The binder covers a mostly helical surface near the C-terminus of ADP-ribose pyrophosphatase, where a cluster of arginines lies beside a patch of aromatic and aliphatic side chains. The complexes described here are models, and every binding outcome is a prediction drawn from them rather than a measurement.

The target sequence is MKVVESKYMYKGKILNLRVDKIQLPDHEEVTREVVEFIGACAVVPVLDDTIIFVKQYRHPAGKKLLEIPAGKLEPGENIEETAERELKEEIGYRALDLHKIGEFYLTPGYSTEKIHIFIAQNLIPESLPRDKGEDIEVVKLPQVRVYRMLKRGEFEDAKTIIGLFYFFNKFTSGL

The starting design, a 68-residue minibinder, is DKLEELIEVLIEQAEEKLKKGQDLSEELIKMLLEIAKIDKDALEDKIERLAQKRGNDKTFIQILKIIN

Here is the predicted structure of the unmutated complex.
Amino acid sequence: MKVVESKYMYKGKILNLRVDKIQLPDHEEVTREVVEFIGACAVVPVLDDTIIFVKQYRHPAGKKLLEIPAGKLEPGENIEETAERELKEEIGYRALDLHKIGEFYLTPGYSTEKIHIFIAQNLIPESLPRDKGEDIEVVKLPQVRVYRMLKRGEFEDAKTIIGLFYFFNKFTSGL
Amino acid sequence: DKLEELIEVLIEQAEEKLKKGQDLSEELIKMLLEIAKIDKDALEDKIERLAQKRGNDKTFIQILKIIN
């Protein structure tokens, strides 16, 4: 396949929308709508027998969601630096032990967004200022409660579900 | 009332074995599964309350995995 033309229909603060014209091997041309997104990190923060979440309003969902801390990659940061910065900004902790679970496409049918998910352990207090206008509630939940919630389907955020399943599978794989 | 006492005794037996890295007996697993058929919410509520009281969530998560 060969991209013969790309045109940006919108360039915004969060995402870009482009339309690609591609030529198939048989010379047929098709269009593909692409949502361009730089990518994000998300972290499962483990504090003793709790997991730390954030609760924040998500305008596209029209409600508050309970999520693991997450944020966009910034220019000049590697993915570990992004994960550590987001922890300090959102929940006020630095992780002494940061383990990458993996990286995942979220909606590859139209979006370039890839999310990098980590588990953070051995947390110590260390804060960075939050962005202006962010209203983030920090929610600490016991791991047993979180596991029950996960099995009951009470989480609605995909990166949170992925991170939690990896955490609980790794943590209790020896049964 | 008697069921709640049995639930607590069985959870405590499971906790003791798992903290020592030991396997649960087939009989203990069968009893936990039978209680889960009767009232899974009551069993899970008790597991959670004991975990909050004792703070060893890893062990109690292992018990939850057995009954799920």

Binder helix 3 presents D41, E44, D45 and E48 to the target's R145, R148 and R152. Helix 4 lays I61, L64 and K65 across the target's Y147 and its neighbours. Each round modifies the working design, meaning the best so far, and is judged against it.

The first round, I61V, is predicted to enhance affinity. Valine keeps isoleucine's contacts with the target's Q143, V144, Y147 and F168 but gives up T172, while the backbone at binder N56 and D57 gains hydrogen bonds to target D49. The smaller side chain may let helix 4 settle closer. V61 is carried forward.

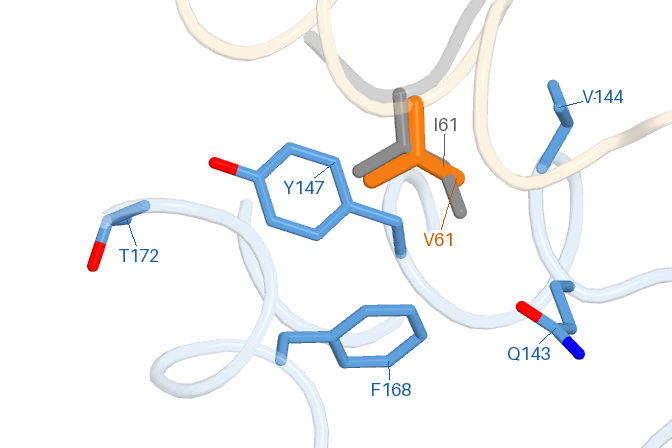
I61V beside target Q143, V144, Y147, F168 and T172, with the old side chain gray, the new one orange and target residues blue. In every panel, a dashed line is a polar contact in that particular model; the text follows the consensus of the predictions, so the two can differ.

With L18D in place, the binder is predicted to fall far short of the working design, and its placement becomes uncertain. L18, in helix 1, has no lasting contact with the target, so the interface offers no explanation. A charge here may disturb the binder's own fold.

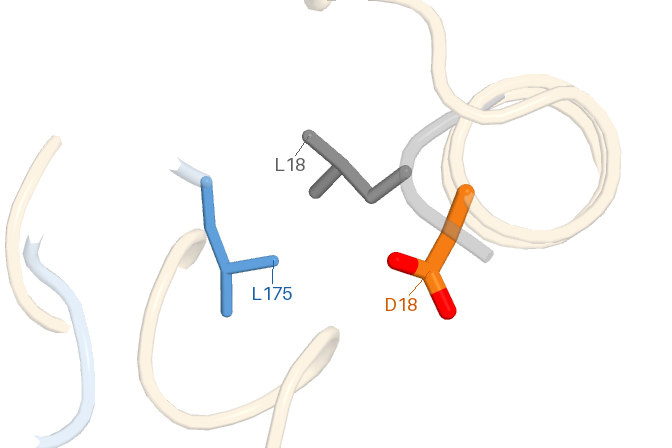
L18D, with target L175.

The E48Y+D57H variant is expected to engage the target much less strongly. Binder E48 pairs with the target's R145 and R148, while D57 hydrogen-bonds to the backbone of Q143 and V144. The variant has no reliable model, and either replacement could be responsible.

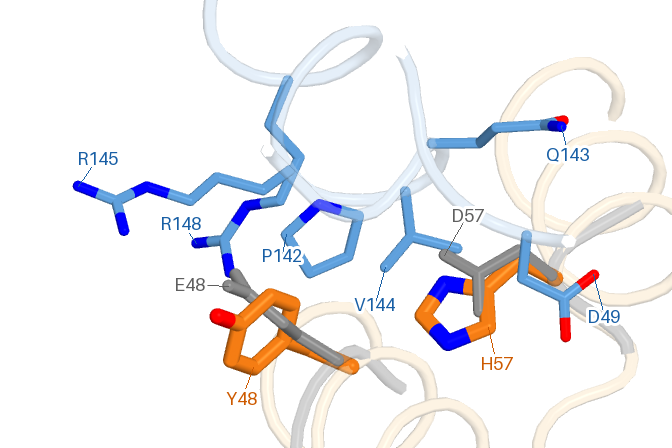
E48Y and D57H, with target D49, P142, Q143, V144, R145 and R148.

For E48R, predicted affinity is far lower, again without a dependable binding mode. This round isolates position 48 and puts a positive charge where glutamate meets target R145 and R148. Lost salt bridges and added repulsion are the likely causes.

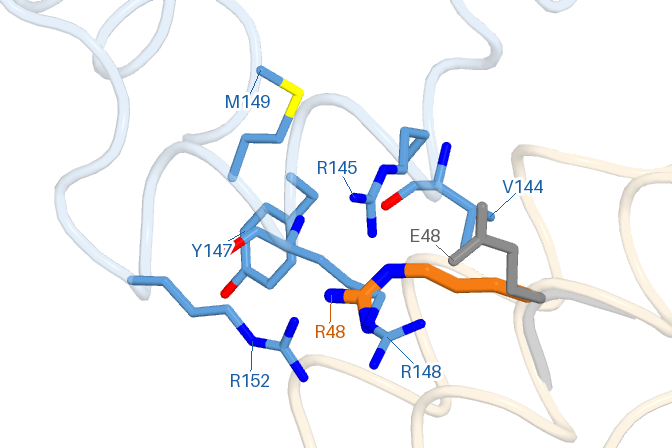
E48R laid onto the earlier design's pose, near target V144, R145, R148 and R152.

The computed verdict on K65I is beneficial. Lysine lies against the target's Y147 and T172 and hydrogen-bonds to the F168 backbone. Isoleucine forfeits that bond but adds F171 and L175 to its packing partners. Binder Q62 and I66 also reach L175, and Q62 bonds to the F171 backbone. This largely nonpolar patch seems to suit a branched hydrocarbon better than a charged chain, and I65 joins the working design.

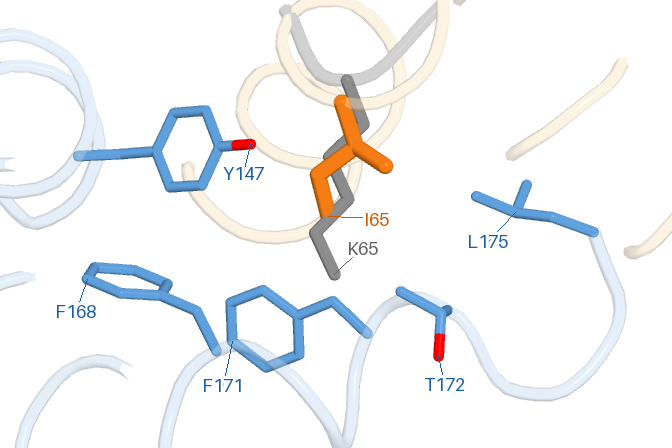
K65I, with target Y147, F168, F171, T172 and L175.

E44F+D45A+G55S+L64E is predicted to reduce binding sharply. It removes the salt bridges from binder E44 and D45 to target R148, alters a loop glycine that grazes D49, and puts a charge where L64 rests on V144, Y147 and R148. No trustworthy pose emerges, and the effects cannot be separated.

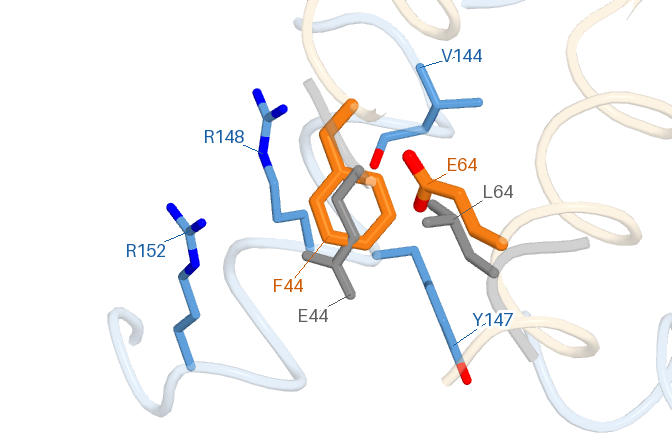
E44F and L64E, with target V144, Y147, R148 and R152.

D57Q is classed as neutral for predicted affinity. Glutamine removes a negative charge near target D49, keeps the bonds to the Q143 and V144 backbone, and reaches P142. However, its own backbone bond to D49 disappears, as does binder L64's contact with R148. Gains and losses may cancel, and D57 stays.

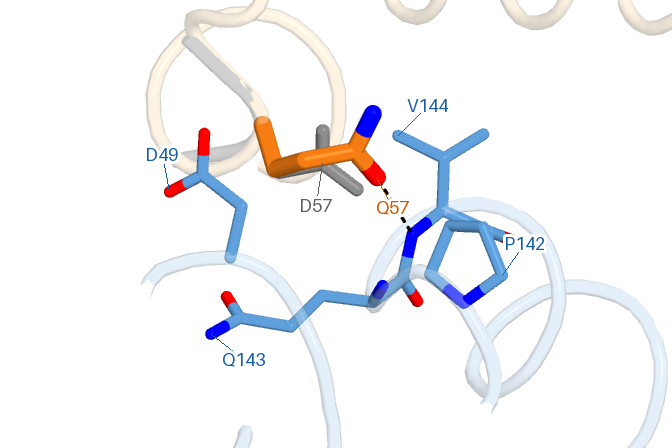
D57Q, with target D49, P142, Q143 and V144.

With D23K+D41E, the binder is predicted to outperform the working design. Aspartate 41 pairs only with target R152, whereas the longer glutamate reaches R148 too. Loop residue 23, which brushes target G174, now skims L175 as well, and binder L64 slips off R148. The added salt bridge is a plausible cause, but neither replacement is tested alone. Both are kept.

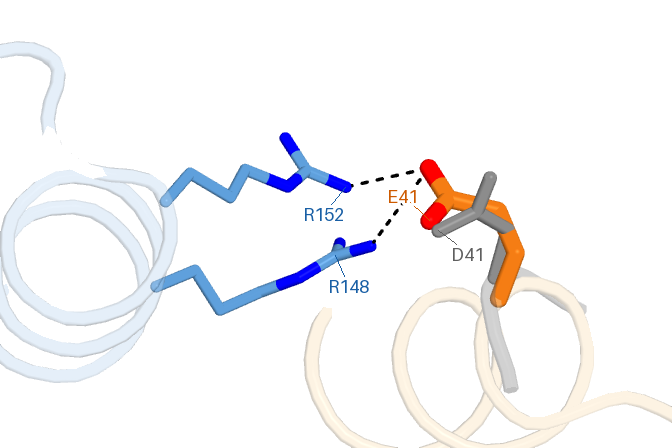
D41E, with target R148 and R152.

The E44L+N56Y variant should engage the target far less strongly, by prediction, and cannot be placed with confidence. Leucine cannot reproduce E44's salt bridge to target R148, and tyrosine adds bulk to the loop where N56's backbone bonds to target D49. Either could matter.

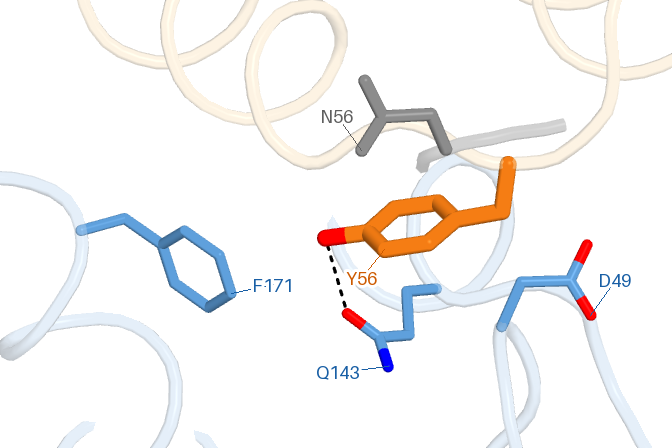
N56Y, with target D49, Q143 and F171.

Modelled affinity for D45Y+I65Q is much lower. Tyrosine only grazes target R148, where aspartate forms a salt bridge. Glutamine keeps Y147 and bonds to the F168 backbone, as lysine did, but loses isoleucine's packing on F171, T172 and L175. Binder L64 also leaves V144. Both the charged and the nonpolar contacts suffer, so the blame cannot be assigned.

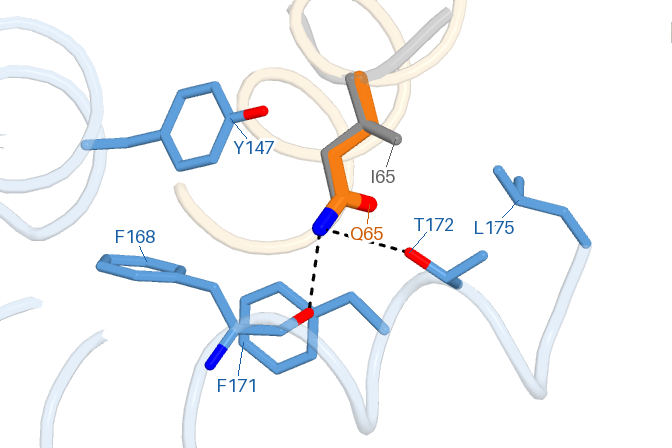
I65Q, with target Y147, F168, F171, T172 and L175.

I65L is judged detrimental to predicted binding. Leucine still meets the target's Y147, F171 and T172 but misses L175. The two side chains are isomers, so shape appears to matter here as well as hydrophobicity. I65 remains.

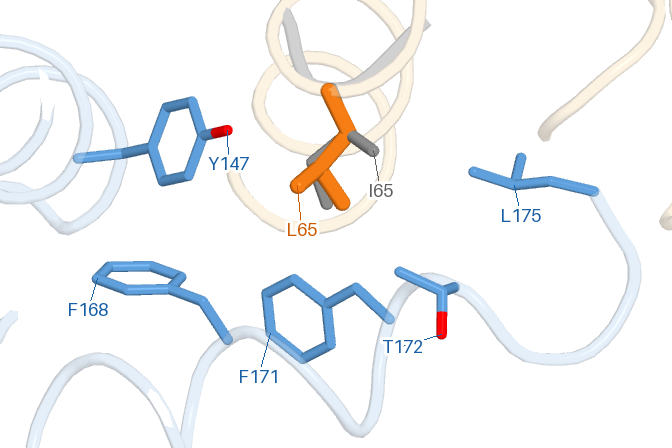
I65L, with target Y147, F168, F171, T172 and L175.

The prediction for E44Y+Q62T is a large reduction in binding. Tyrosine still lies against target R148 but has no charge to pair with it. Threonine, shorter than glutamine, loses the bond to the F171 backbone and scarcely reaches F171 or L175. Binder V61 and L64 also lose Y147 and V144, respectively, suggesting that the pair loosens helix 4.

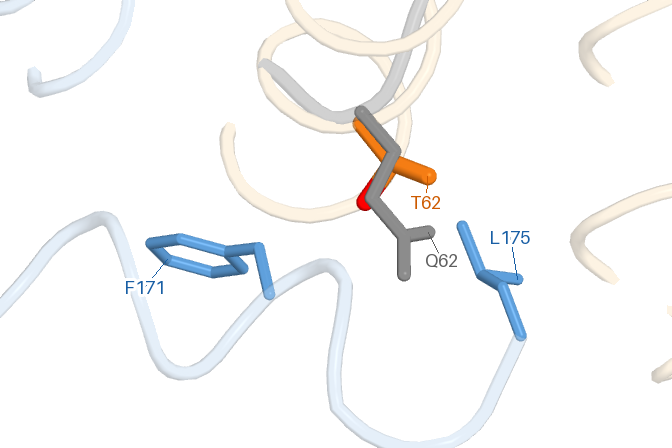
Q62T, with target F171 and L175.

E44D+D45N+A51Y+I65Y is classed as strongly reducing predicted affinity. It shortens one acid facing target R148 and neutralizes another. It also puts large rings where A51 sits against target V144 and I65 fits the nonpolar patch. Crowding is plausible, but there is no reliable structure to check.

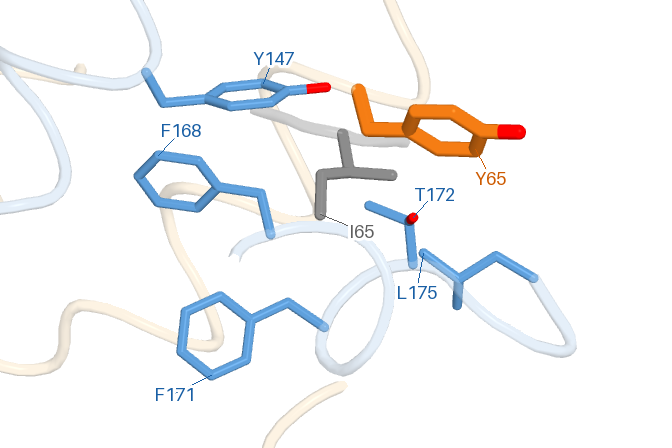
I65Y, with target Y147, F168, F171, T172 and L175.

Carrying E44G+E48K+F60N+Q62M, the binder is expected to underperform the working design by a wide margin, and its pose is uncertain. Two acids facing the target's arginines are gone, as are Q62's hydrogen-bonding amide and the F60 ring that skims target V144. The charge reversal echoes E48R, though the other replacements may contribute.

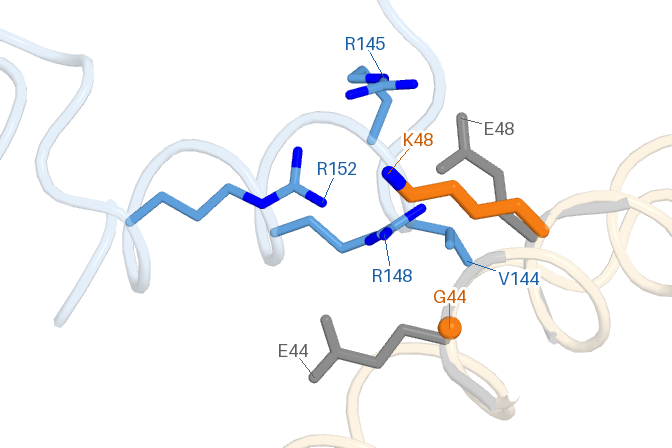
E44G and E48K laid onto the earlier design's pose, near target V144, R145, R148 and R152.

The N68D variant is predicted to engage the target more strongly. The binder's terminal asparagine rests against target K151, whereas aspartate hydrogen-bonds to Y147. That bond, and a negative charge near a basic surface, probably outweigh binder L64's lost contact with V144. D68 is adopted.

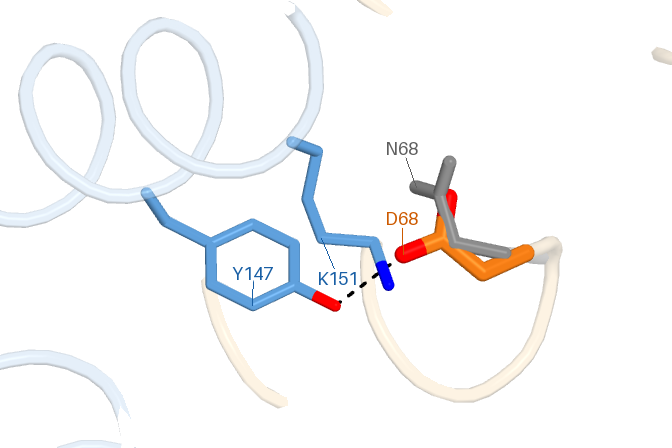
N68D, with target Y147 and K151.

Tried on this updated background, D57Q gives a computed affinity similar to the working design's. Glutamine again trades the backbone bond to target D49 for relief of like charges and contact with P142, and binder D68 now also leans on Y147. The replacement is not kept.

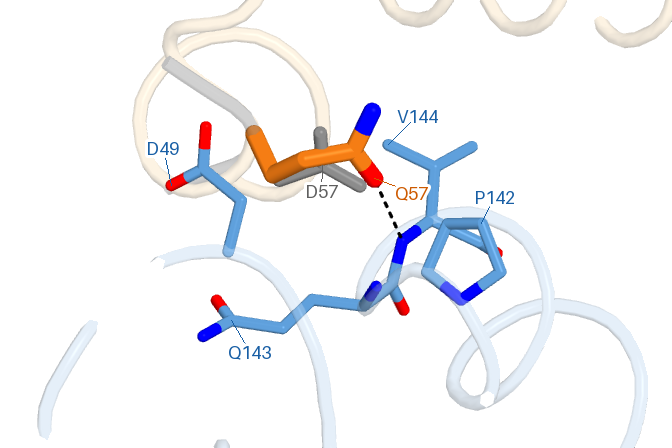
D57Q, with target D49, P142, Q143 and V144.

D1S+Q52N+N56H+D57Q earns a predicted verdict of beneficial. Position 1 stays clear of the target, N52 newly brushes target P142, and H56 preserves asparagine's backbone bond to D49. This time Q57 keeps its own backbone bond to D49 while shedding the charge and reaching P142. Since D57Q alone is neutral, the gain seems to involve its companions, though none can be singled out. All four are kept.

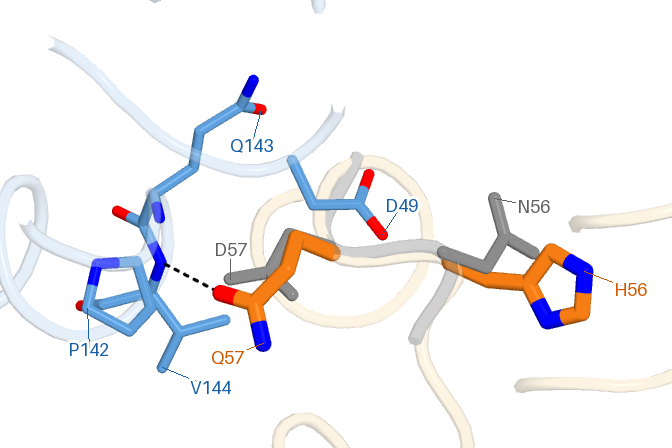
N56H and D57Q, with target D49, P142, Q143 and V144.

That variant is the best of the run, combining D1S+D23K+D41E+Q52N+N56H+D57Q+I61V+K65I+N68D. It is predicted to bind far better than the start, with a confidently modelled interface in which D68 also forms a salt bridge to target K151.

Its sequence is SKLEELIEVLIEQAEEKLKKGQKLSEELIKMLLEIAKIDKEALEDKIERLANKRGHQKTFVQILIIID

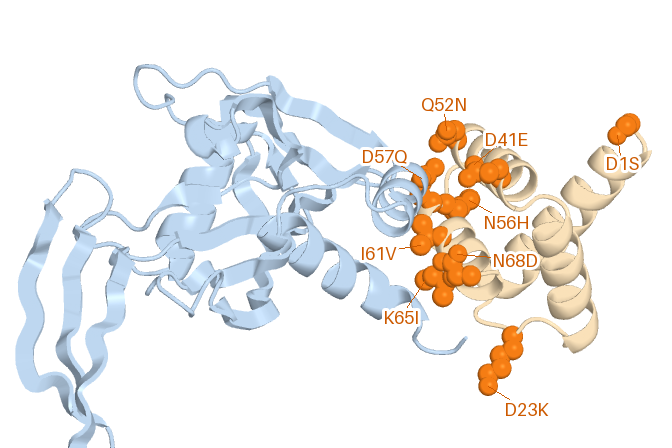
The whole final complex, with the target pale blue, the binder pale orange and side chains that differ from the start as orange spheres.

The predictions favor a binder that meets this target's arginines with acids at 41, 44, 45 and 48, and its Y147 and K151 with another at 68. Across the nonpolar patch they favor compact aliphatic side chains: alanine at 51, valine at 61, leucine at 64 and isoleucine at 65. Glutamine at 62 supplies a bond to the target's F171 backbone. Positions 56 and 57 hold target D49 through their backbone, and either aspartate or glutamine at 57 can bond to the backbone of Q143 and V144.

The clearest things to avoid are a positive charge at 48, lysine or leucine in place of isoleucine at 65, and aspartate at 18, away from the interface. Removing the acids at 44 and 45 or adding bulky aromatics along the contact face also looks unfavorable, although that evidence comes only from combined replacements.